# Side-chain swaps in a minibinder against an ABC-type transport auxiliary lipoprotein

The target was an ABC-type transport auxiliary lipoprotein component domain-containing protein from Alteromonadaceae.

Target sequence: MRTKLFAAACFAALLSGCSSAPASLTYYVLHSPQATTEEQPEPAARVYIEQLSLPEYLKQRSLAMQTGPATVYFSPRHVWAEPLDKSLRQALTASLQRHGVAVLPAAVYSPQYPVSGLHIKIDDFIPAFDGNVLIKGQYWKEDENTQPQIHQFDFRRPMQGDGFEEAVATMRLLVDDLASAISDKAP

Starting binder sequence: SSSTERQIRMARWLLRDVREAKKDGKKKGKPPKYKSFNDFDYFDIDYYSEVIRQLQAKLDELEA

Folding the sequences together gives this model.
Amino acid sequence: MRTKLFAAACFAALLSGCSSAPASLTYYVLHSPQATTEEQPEPAARVYIEQLSLPEYLKQRSLAMQTGPATVYFSPRHVWAEPLDKSLRQALTASLQRHGVAVLPAAVYSPQYPVSGLHIKIDDFIPAFDGNVLIKGQYWKEDENTQPQIHQFDFRRPMQGDGFEEAVATMRLLVDDLASAISDKAP
Amino acid sequence: SSSTERQIRMARWLLRDVREAKKDGKKKGKPPKYKSFNDFDYFDIDYYSEVIRQLQAKLDELEA
């Protein structure tokens, strides 16, 4: 039965000829899985994140880096593990809670406990070509009876080293700066 | 560290990443496929060569 042995040898040769090594990817999360969540017995404020938007160039998997005033590099080997807006929502929620601002789930409304609607529009969130990481945008808090005040923000932090791990660590610090600013401002 | 030192570190970091990306794509030898703007996994050797040229020129200027 040499026909079966020949077919098996051809099949094995085809498998060997089609094999190639996959590209090595490093996956990043913006929120810190290592961070502990401390319960706050009485938060100073309660919000619901009504809107969190990213600019279009940040709605893809590659980590982005400025290479000049109008140019961006996207790394094909260093990617977000999940859509950046989802990880940013998690990181910002944790940072707000550390600053005494409880973030309520979308399904929770209580007429006894007024809740501010928090809107955040990110314009840029990227390591800049000048050696800083930056986060820029607008936020405002909305309640039923007042016209909201729009707060502009432009936070920058120098990277203390190089590499994507340092860039992501610096980005986490900027999320905390934003949370601190939100917790300090009146509606 | 100074703003110049930070810019040098970032240029060197980016050069390392772009050179590795060019090397990996050259080893695969495949032309880029059409992708949506949100799917970014194609190789263009001329693009990576141009990014390397720009970053090297920036680094040379900063180190002058």
């Amino acid at each position: 039965m040499r026909t079966k042995l020949f077919a098996a040898a051809c099949f094995a040769a085809l498998l060997s000829g089609c094999s190639s090594a996959p590209a090595s990817l490093t996956y990043y999360v913006l929120h810190s899985p290592q961070a502990t969540t401390e319960e706050q017995p009485e938060p100073a404020a309660r919000v619901y994140i009504e809107q969190l938007s990213l600019p279009e160039y940040l709605k893809q998997r590659s980590l982005a880096m400025q290479t000049g005033p109008a140019t961006v590099y996207f790394s094909p080997r260093h990617v977000w593990a999940e859509p950046l807006d989802k990880s940013l929502r998690q990181a910002l929620t944790a940072s707000l809670q550390r600053h005494g601002v409880a973030v309520l789930p979308a399904a929770v409304y209580s007429p006894q406990y007024p809740v501010s609607g928090l809107h955040i529009k990110i314009d840029d969130f990227i390591p800049a070509f000048d050696g800083n990481v930056l986060i820029k945008g607008q936020y405002w808090k909305e309640d039923e009876n007042t016209q909201p005040q729009i707060h502009q923000f432009d936070f920058r932090r120098p990277m203390q080293g190089d590499g994507f791990e340092e860039a992501v660590a610096t980005m986490r610090l900027l999320v905390d700066d934003l949370a601190s600013a939100i917790s300090d401002k009146a509606p | 560290s100074s703003s110049t030192e930070r810019q040098i570190r970032m240029a060197r970091w980016l050069l390392r990443d772009v050179r590795e990306a060019k090397k990996d794509g050259k080893k695969k030898g495949k032309p880029p496929k059409y992708k949506s703007f949100n799917d970014f996994d194609y190789f263009d050797i001329d693009y990576y060569s141009e990014v390397i040229r720009q970053l090297q020129a920036k680094l040379d200027e900063l180190e002058a």

All structures and binding outcomes here were computed, and none was measured in an assay.

## Q7M + R9K + D17F + E20Y

On the binder's first helix, Q7 touched target D130, R9 hydrogen-bonded to the target M159 backbone, and E20 lay against target R77. Binder D17 hydrogen-bonded to target Y73, S75 and H78 and formed a salt bridge with R77. The mutant was flagged for a possible large affinity loss against the starting design. It had no reliable pose, but removing both acids beside target R77 plausibly hurt.

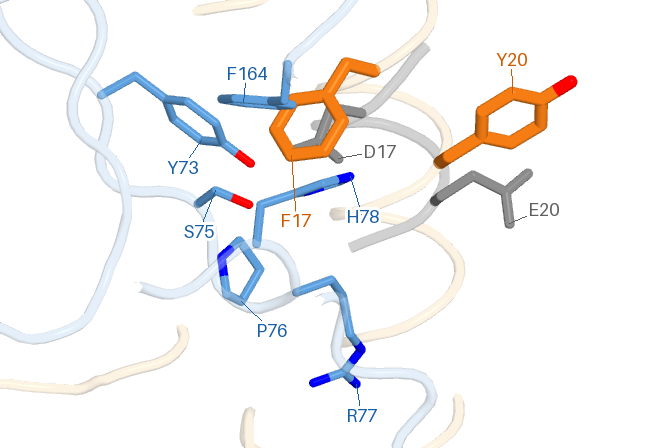
D17F and E20Y near target Y73, S75, R77 and H78, with old side chains gray, new ones orange and target residues blue. The close-ups each come from a single predicted structure, whose polar contacts are dashed; the text follows the consensus of the predictions, so the two can differ.

## M10F + D17L + D24Y + K28E

Binder M10 packed against target M65, P127 and G131, and D17 made its polar contacts. Binder D24 and K28 grazed target R77 and A23, respectively. The modelled interaction lost strength against the starting design. The mutant could not be placed with confidence, though leucine cannot supply aspartate's hydrogen bonds, and a rigid ring may have suited position 10 poorly.

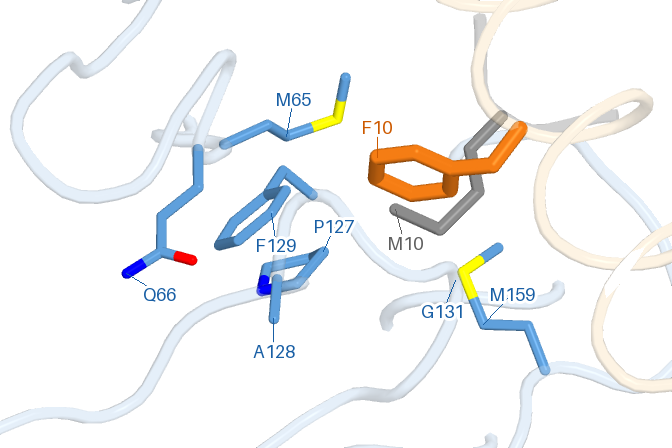
M10F near target M65, P127 and G131.

## K28H + Y42L + Y48F

Binder K28 brushed target A23, Y42 in the second strand had no lasting contact, and Y48 in the second helix rested on target Y73 and P76. This mutant was predicted to bind about as well as the starting design, which was kept. Binder H28 skimmed target A21, P22 and A23, L42 reached target F74, and M10 lost target G131. Binder F48 kept the tyrosine's contacts, suggesting that the hydroxyl was dispensable.

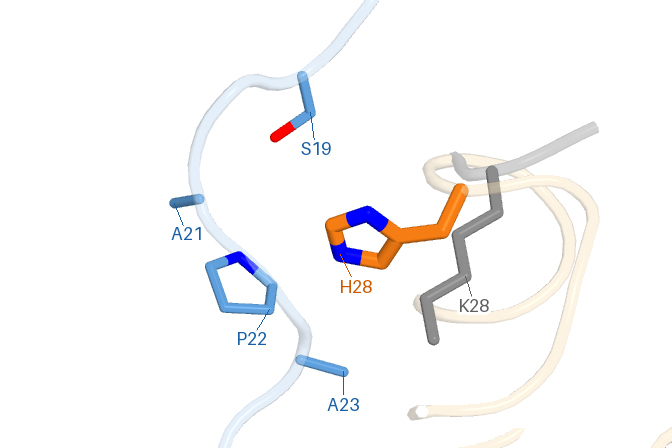
K28H near target S19, A21, P22 and A23.

## Q7L + K28L + F40L

Binder Q7 touched target D130, K28 lay at the edge of target A23, and F40 in the second strand packed against target F74. The prediction flagged a possible loss of affinity. No dependable pose emerged to explain it, although leucine offers neither glutamine's polarity nor phenylalanine's flat ring.

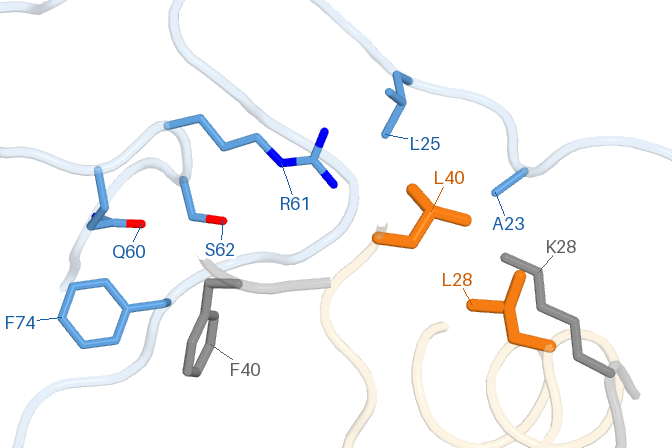
F40L and K28L, laid onto the earlier design's pose, near target A23, L25, R61 and F74.

## Q7R + N38T + Y48E + K58L

Binder Q7 touched target D130, loop residue N38 met target K59, Y48 covered target Y73 and P76, and K58 grazed target F129. The computed interaction was weaker than the starting design's, and its geometry was uncertain. Putting a charge in place of the ring at position 48 may have cost hydrophobic packing.

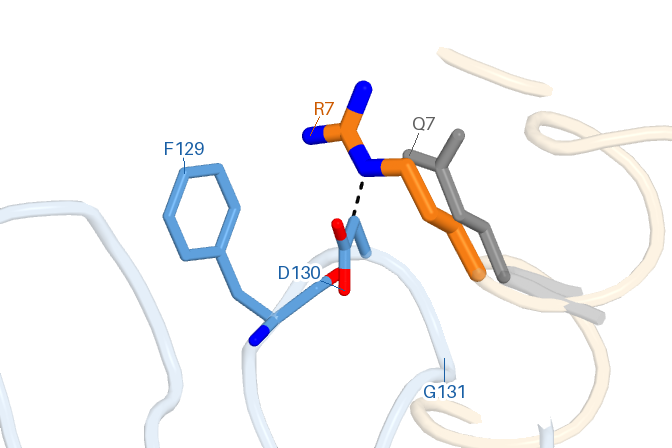
Q7R near target F129, D130 and G131.

## S3N + W13V + F37Y

Binder S3 and F37 only brushed target D130 and Q60, respectively, whereas W13 spread across target M65, M159, D162, G163, F164 and A167. Versus the starting design, the mutant was predicted to be the weaker binder. Its pose was unresolved, but valine was probably too small to cover the tryptophan's patch.

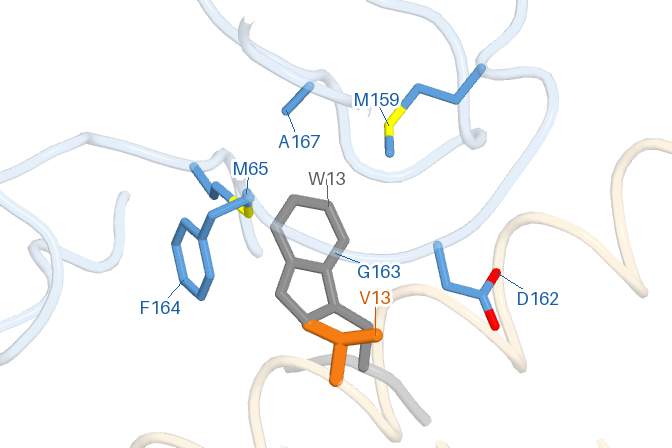
W13V near target M65, M159, F164 and A167.

## R16H + D17N + N38Q

Binder R16 formed a salt bridge with target D162, D17 formed another with target R77, and N38 touched target K59. The mutant drew a flag for possible affinity loss. No trustworthy pose was found. Asparagine is neutral and histidine mostly so, which may have removed both salt bridges.

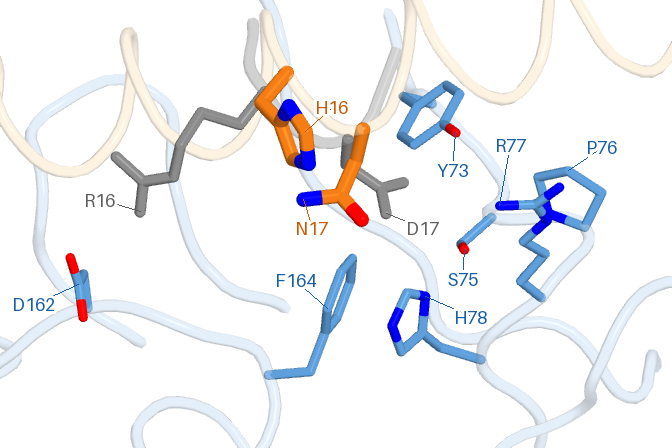
D17N and R16H near target Y73, R77, H78 and D162.

## R9M + L14M + K28H

Binder R9 hydrogen-bonded to the target M159 backbone, L14 packed against target M65, and K28 grazed target A23. The modelled interaction gained strength, and this mutant became the working design with all three swaps. Binder M9 packed against target G161 and D162, M14 reached target M65, Q66 and T67, and H28 settled on target A21. The flexible methionines may have followed the surface more closely, although no swap was tested alone.

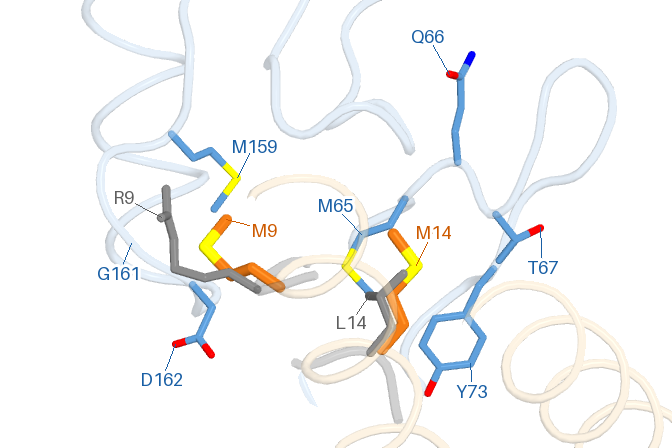
L14M and R9M near target M65, Q66, T67, G161 and D162.

## M14H + A21I + F37V

In the working design, binder M14 lay along target M65, Q66 and T67, binder A21 touched target P76, and F37 packed against target Q60, R61, E82 and P83. The mutant was expected to be the weaker binder. Its pose shifted, with H14 on target M65, T67 and Y73, I21 on target P76 and R77, and V37 on target F74. Losing the ring's contacts at position 37, or adding bulk at 21, may have unsettled the fit.

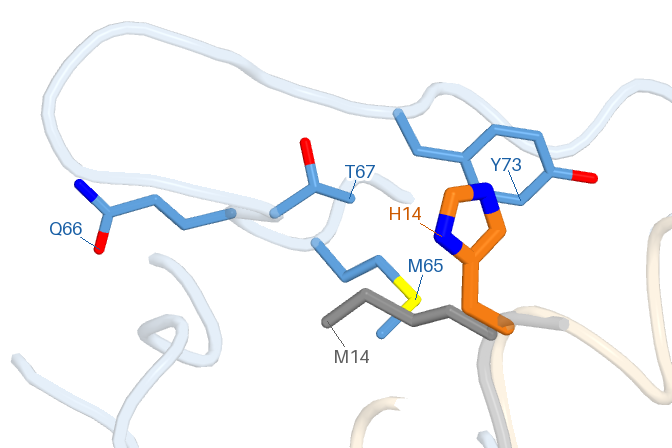
M14H near target M65, Q66, T67 and Y73.

## K23A + K27A + K30L + Y48F

Binder K23 and K27 in the first helix, and K30 in the following loop, had no stable target contact. Binder Y48 packed against target Y73 and P76. The prediction flagged a possible large affinity gain, and all four swaps entered the working design.

Binder A23 and A27 stayed off the target, L30 grazed target A23, and F48 kept only target P76. Elsewhere, binder D24 gained a hydrogen bond to the target S24 backbone and W13 reached target A167, while a few other contacts lapsed. These changes hardly explained so large an effect. Alanine may have steadied the helix, and fewer lysines may have eased repulsion near target R77.

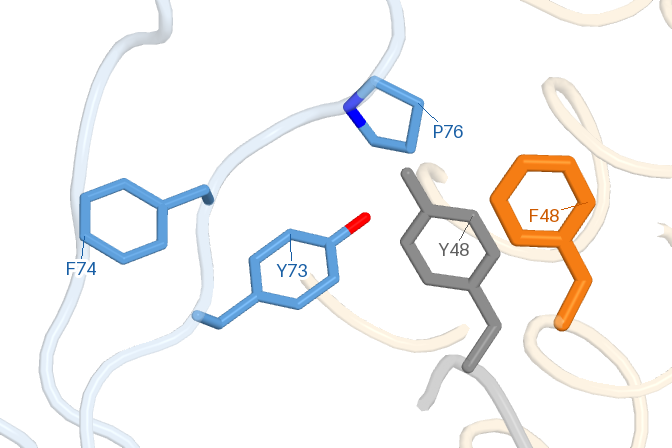
Y48F near target Y73, F74 and P76.

## H28Y + P31A + Y34H + F43E

Binder H28 touched target A21, loop residue P31 met target A23 and P76, Y34 in the first strand lay on target R61, and F43 rested on target P76. The computed interaction lost much of the working design's strength. The pose moved, none of the new residues held a contact, and binder D24 lost its bond to target S24. These peripheral rings had probably helped to orient the binder.

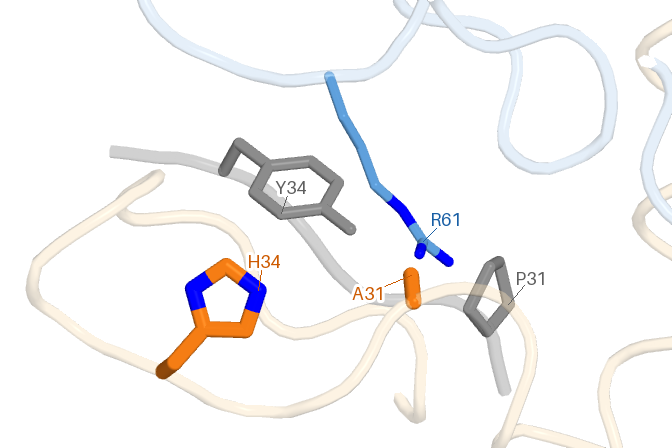
Y34H and P31A, with the old binder laid onto the new pose, and target R61.

## W13Y + D17Y + L55F

Binder W13 covered its patch around target M65, M159 and F164, D17 hydrogen-bonded to target Y73, S75 and H78, and L55 grazed target T67. Versus the working design, the mutant was predicted to be a far weaker binder. Binder Y13 touched only target D162 and G163, hydrogen-bonding to the latter's backbone. Binder Y17 packed against target H78 and F164 without the aspartate's hydrogen bonds. Packing between binder F55 and target T67 apparently could not offset these losses.

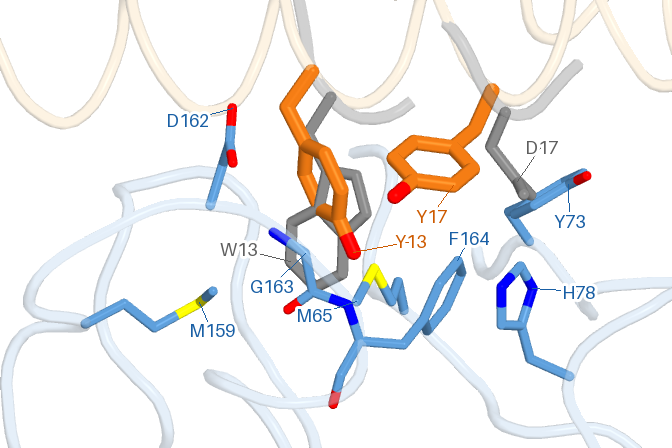
W13Y and D17Y near target M65, Y73, H78, G163 and F164.

## M14L + R16T + V18I

Binder M14 packed against target M65, T67 and Y73, R16 paired with target D162, and V18 met target Y73 through packing and a backbone hydrogen bond. The mutant was flagged for a possible steep fall in affinity. Binder L14 no longer reached target T67, T16 made no lasting contact, and I18 lost the hydrogen bond. The missing salt bridge may have contributed, as may two β-branched residues, which suit a helix poorly.

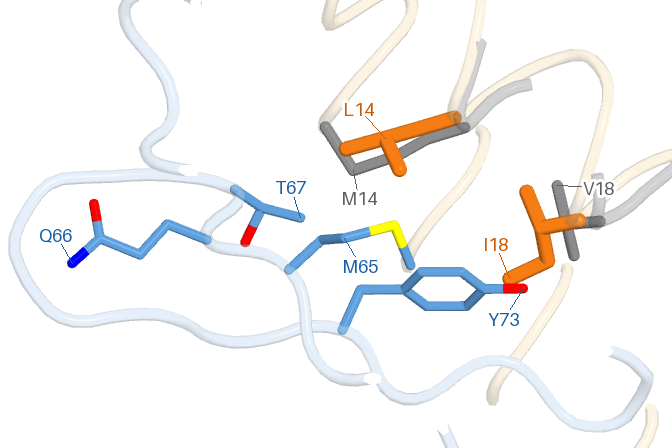
M14L and V18I near target M65, T67 and Y73.

## M9H + D17I + F43V

Binder M9 touched target G161 and D162, D17 bonded to target Y73, S75 and H78, and F43 lay on target P76. The modelled interaction was much weaker than the working design's. Binder H9 and V43 lost steady contact, I17 kept only target F164, and E20 lost its salt bridge with target R77. A hydrophobic residue at position 17 presumably left the target's polar groups without a partner.

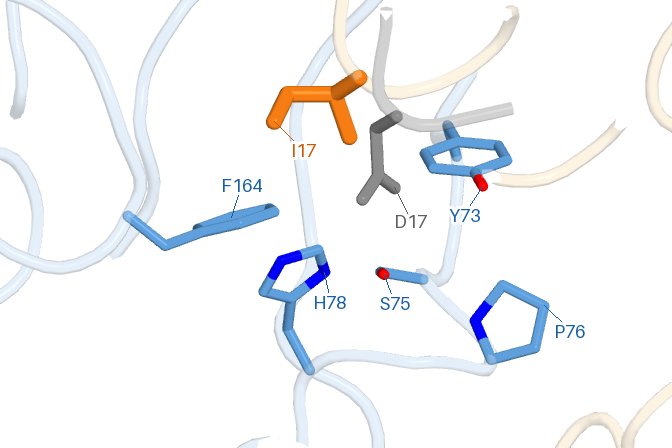
D17I near target Y73, S75, H78 and F164.

## D17E + V18A + S36G + F37L

Binder D17 and V18 both engaged target Y73, and S36 skimmed target K59, Q60 and R61. Binder F37 hydrogen-bonded through its backbone to target K59 and R61, and packed against R61, E82 and P83. The mutant was expected to bind more weakly, so the working design stood. Binder E17 paired with target R77 and bonded to H78, but lost the bonds to Y73 and S75, perhaps through its extra length. Binder A18 and G36 made only glancing contact, and L37 traded the phenylalanine's contacts for target E56.

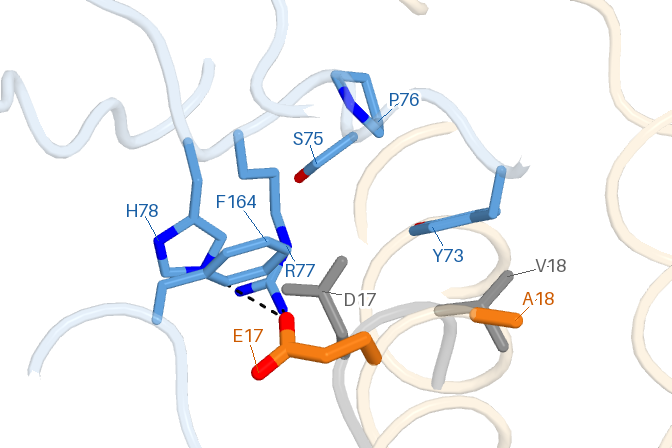
D17E and V18A near target Y73, S75, R77 and H78.

## Best design and target preferences

The best design carried R9M + L14M + K23A + K27A + K28H + K30L + Y48F. It was predicted to bind far better than the starting design, with a confidently modelled interface.

Final binder sequence: SSSTERQIMMARWMLRDVREAKADGKAHGLPPKYKSFNDFDYFDIDYFSEVIRQLQAKLDELEA

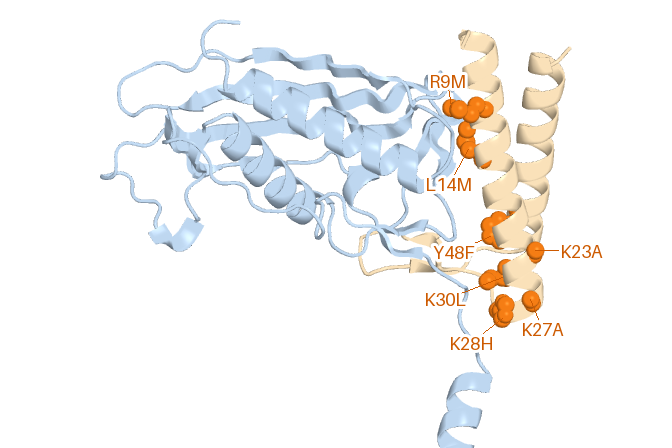
The final complex, with the target pale blue, the binder pale orange and side chains that differ from the start as orange spheres.

Every mutant combined several swaps, so these preferences are inferences. The predictions favored a first helix with a large aromatic, W13, over target M65, M159 and F164, flanked by flexible methionines at binder positions 9, 10 and 14. They also favored the short acid D17 against target Y73, S75 and H78, since every mutant that replaced it fared worse. Complementary charges completed this face, with binder R16 opposite target D162, and binder E20 and D24 opposite target R77.

Beyond that helix, the predictions favored rings, with binder Y34 and F37 on target R61, and binder P31, F43 and F48 around target P76. They disfavored mutants that shrank W13 or F37, removed the charge at 16, or put acids at 43 or 48, and they preferred uncharged residues to the lysines near the end of the first helix.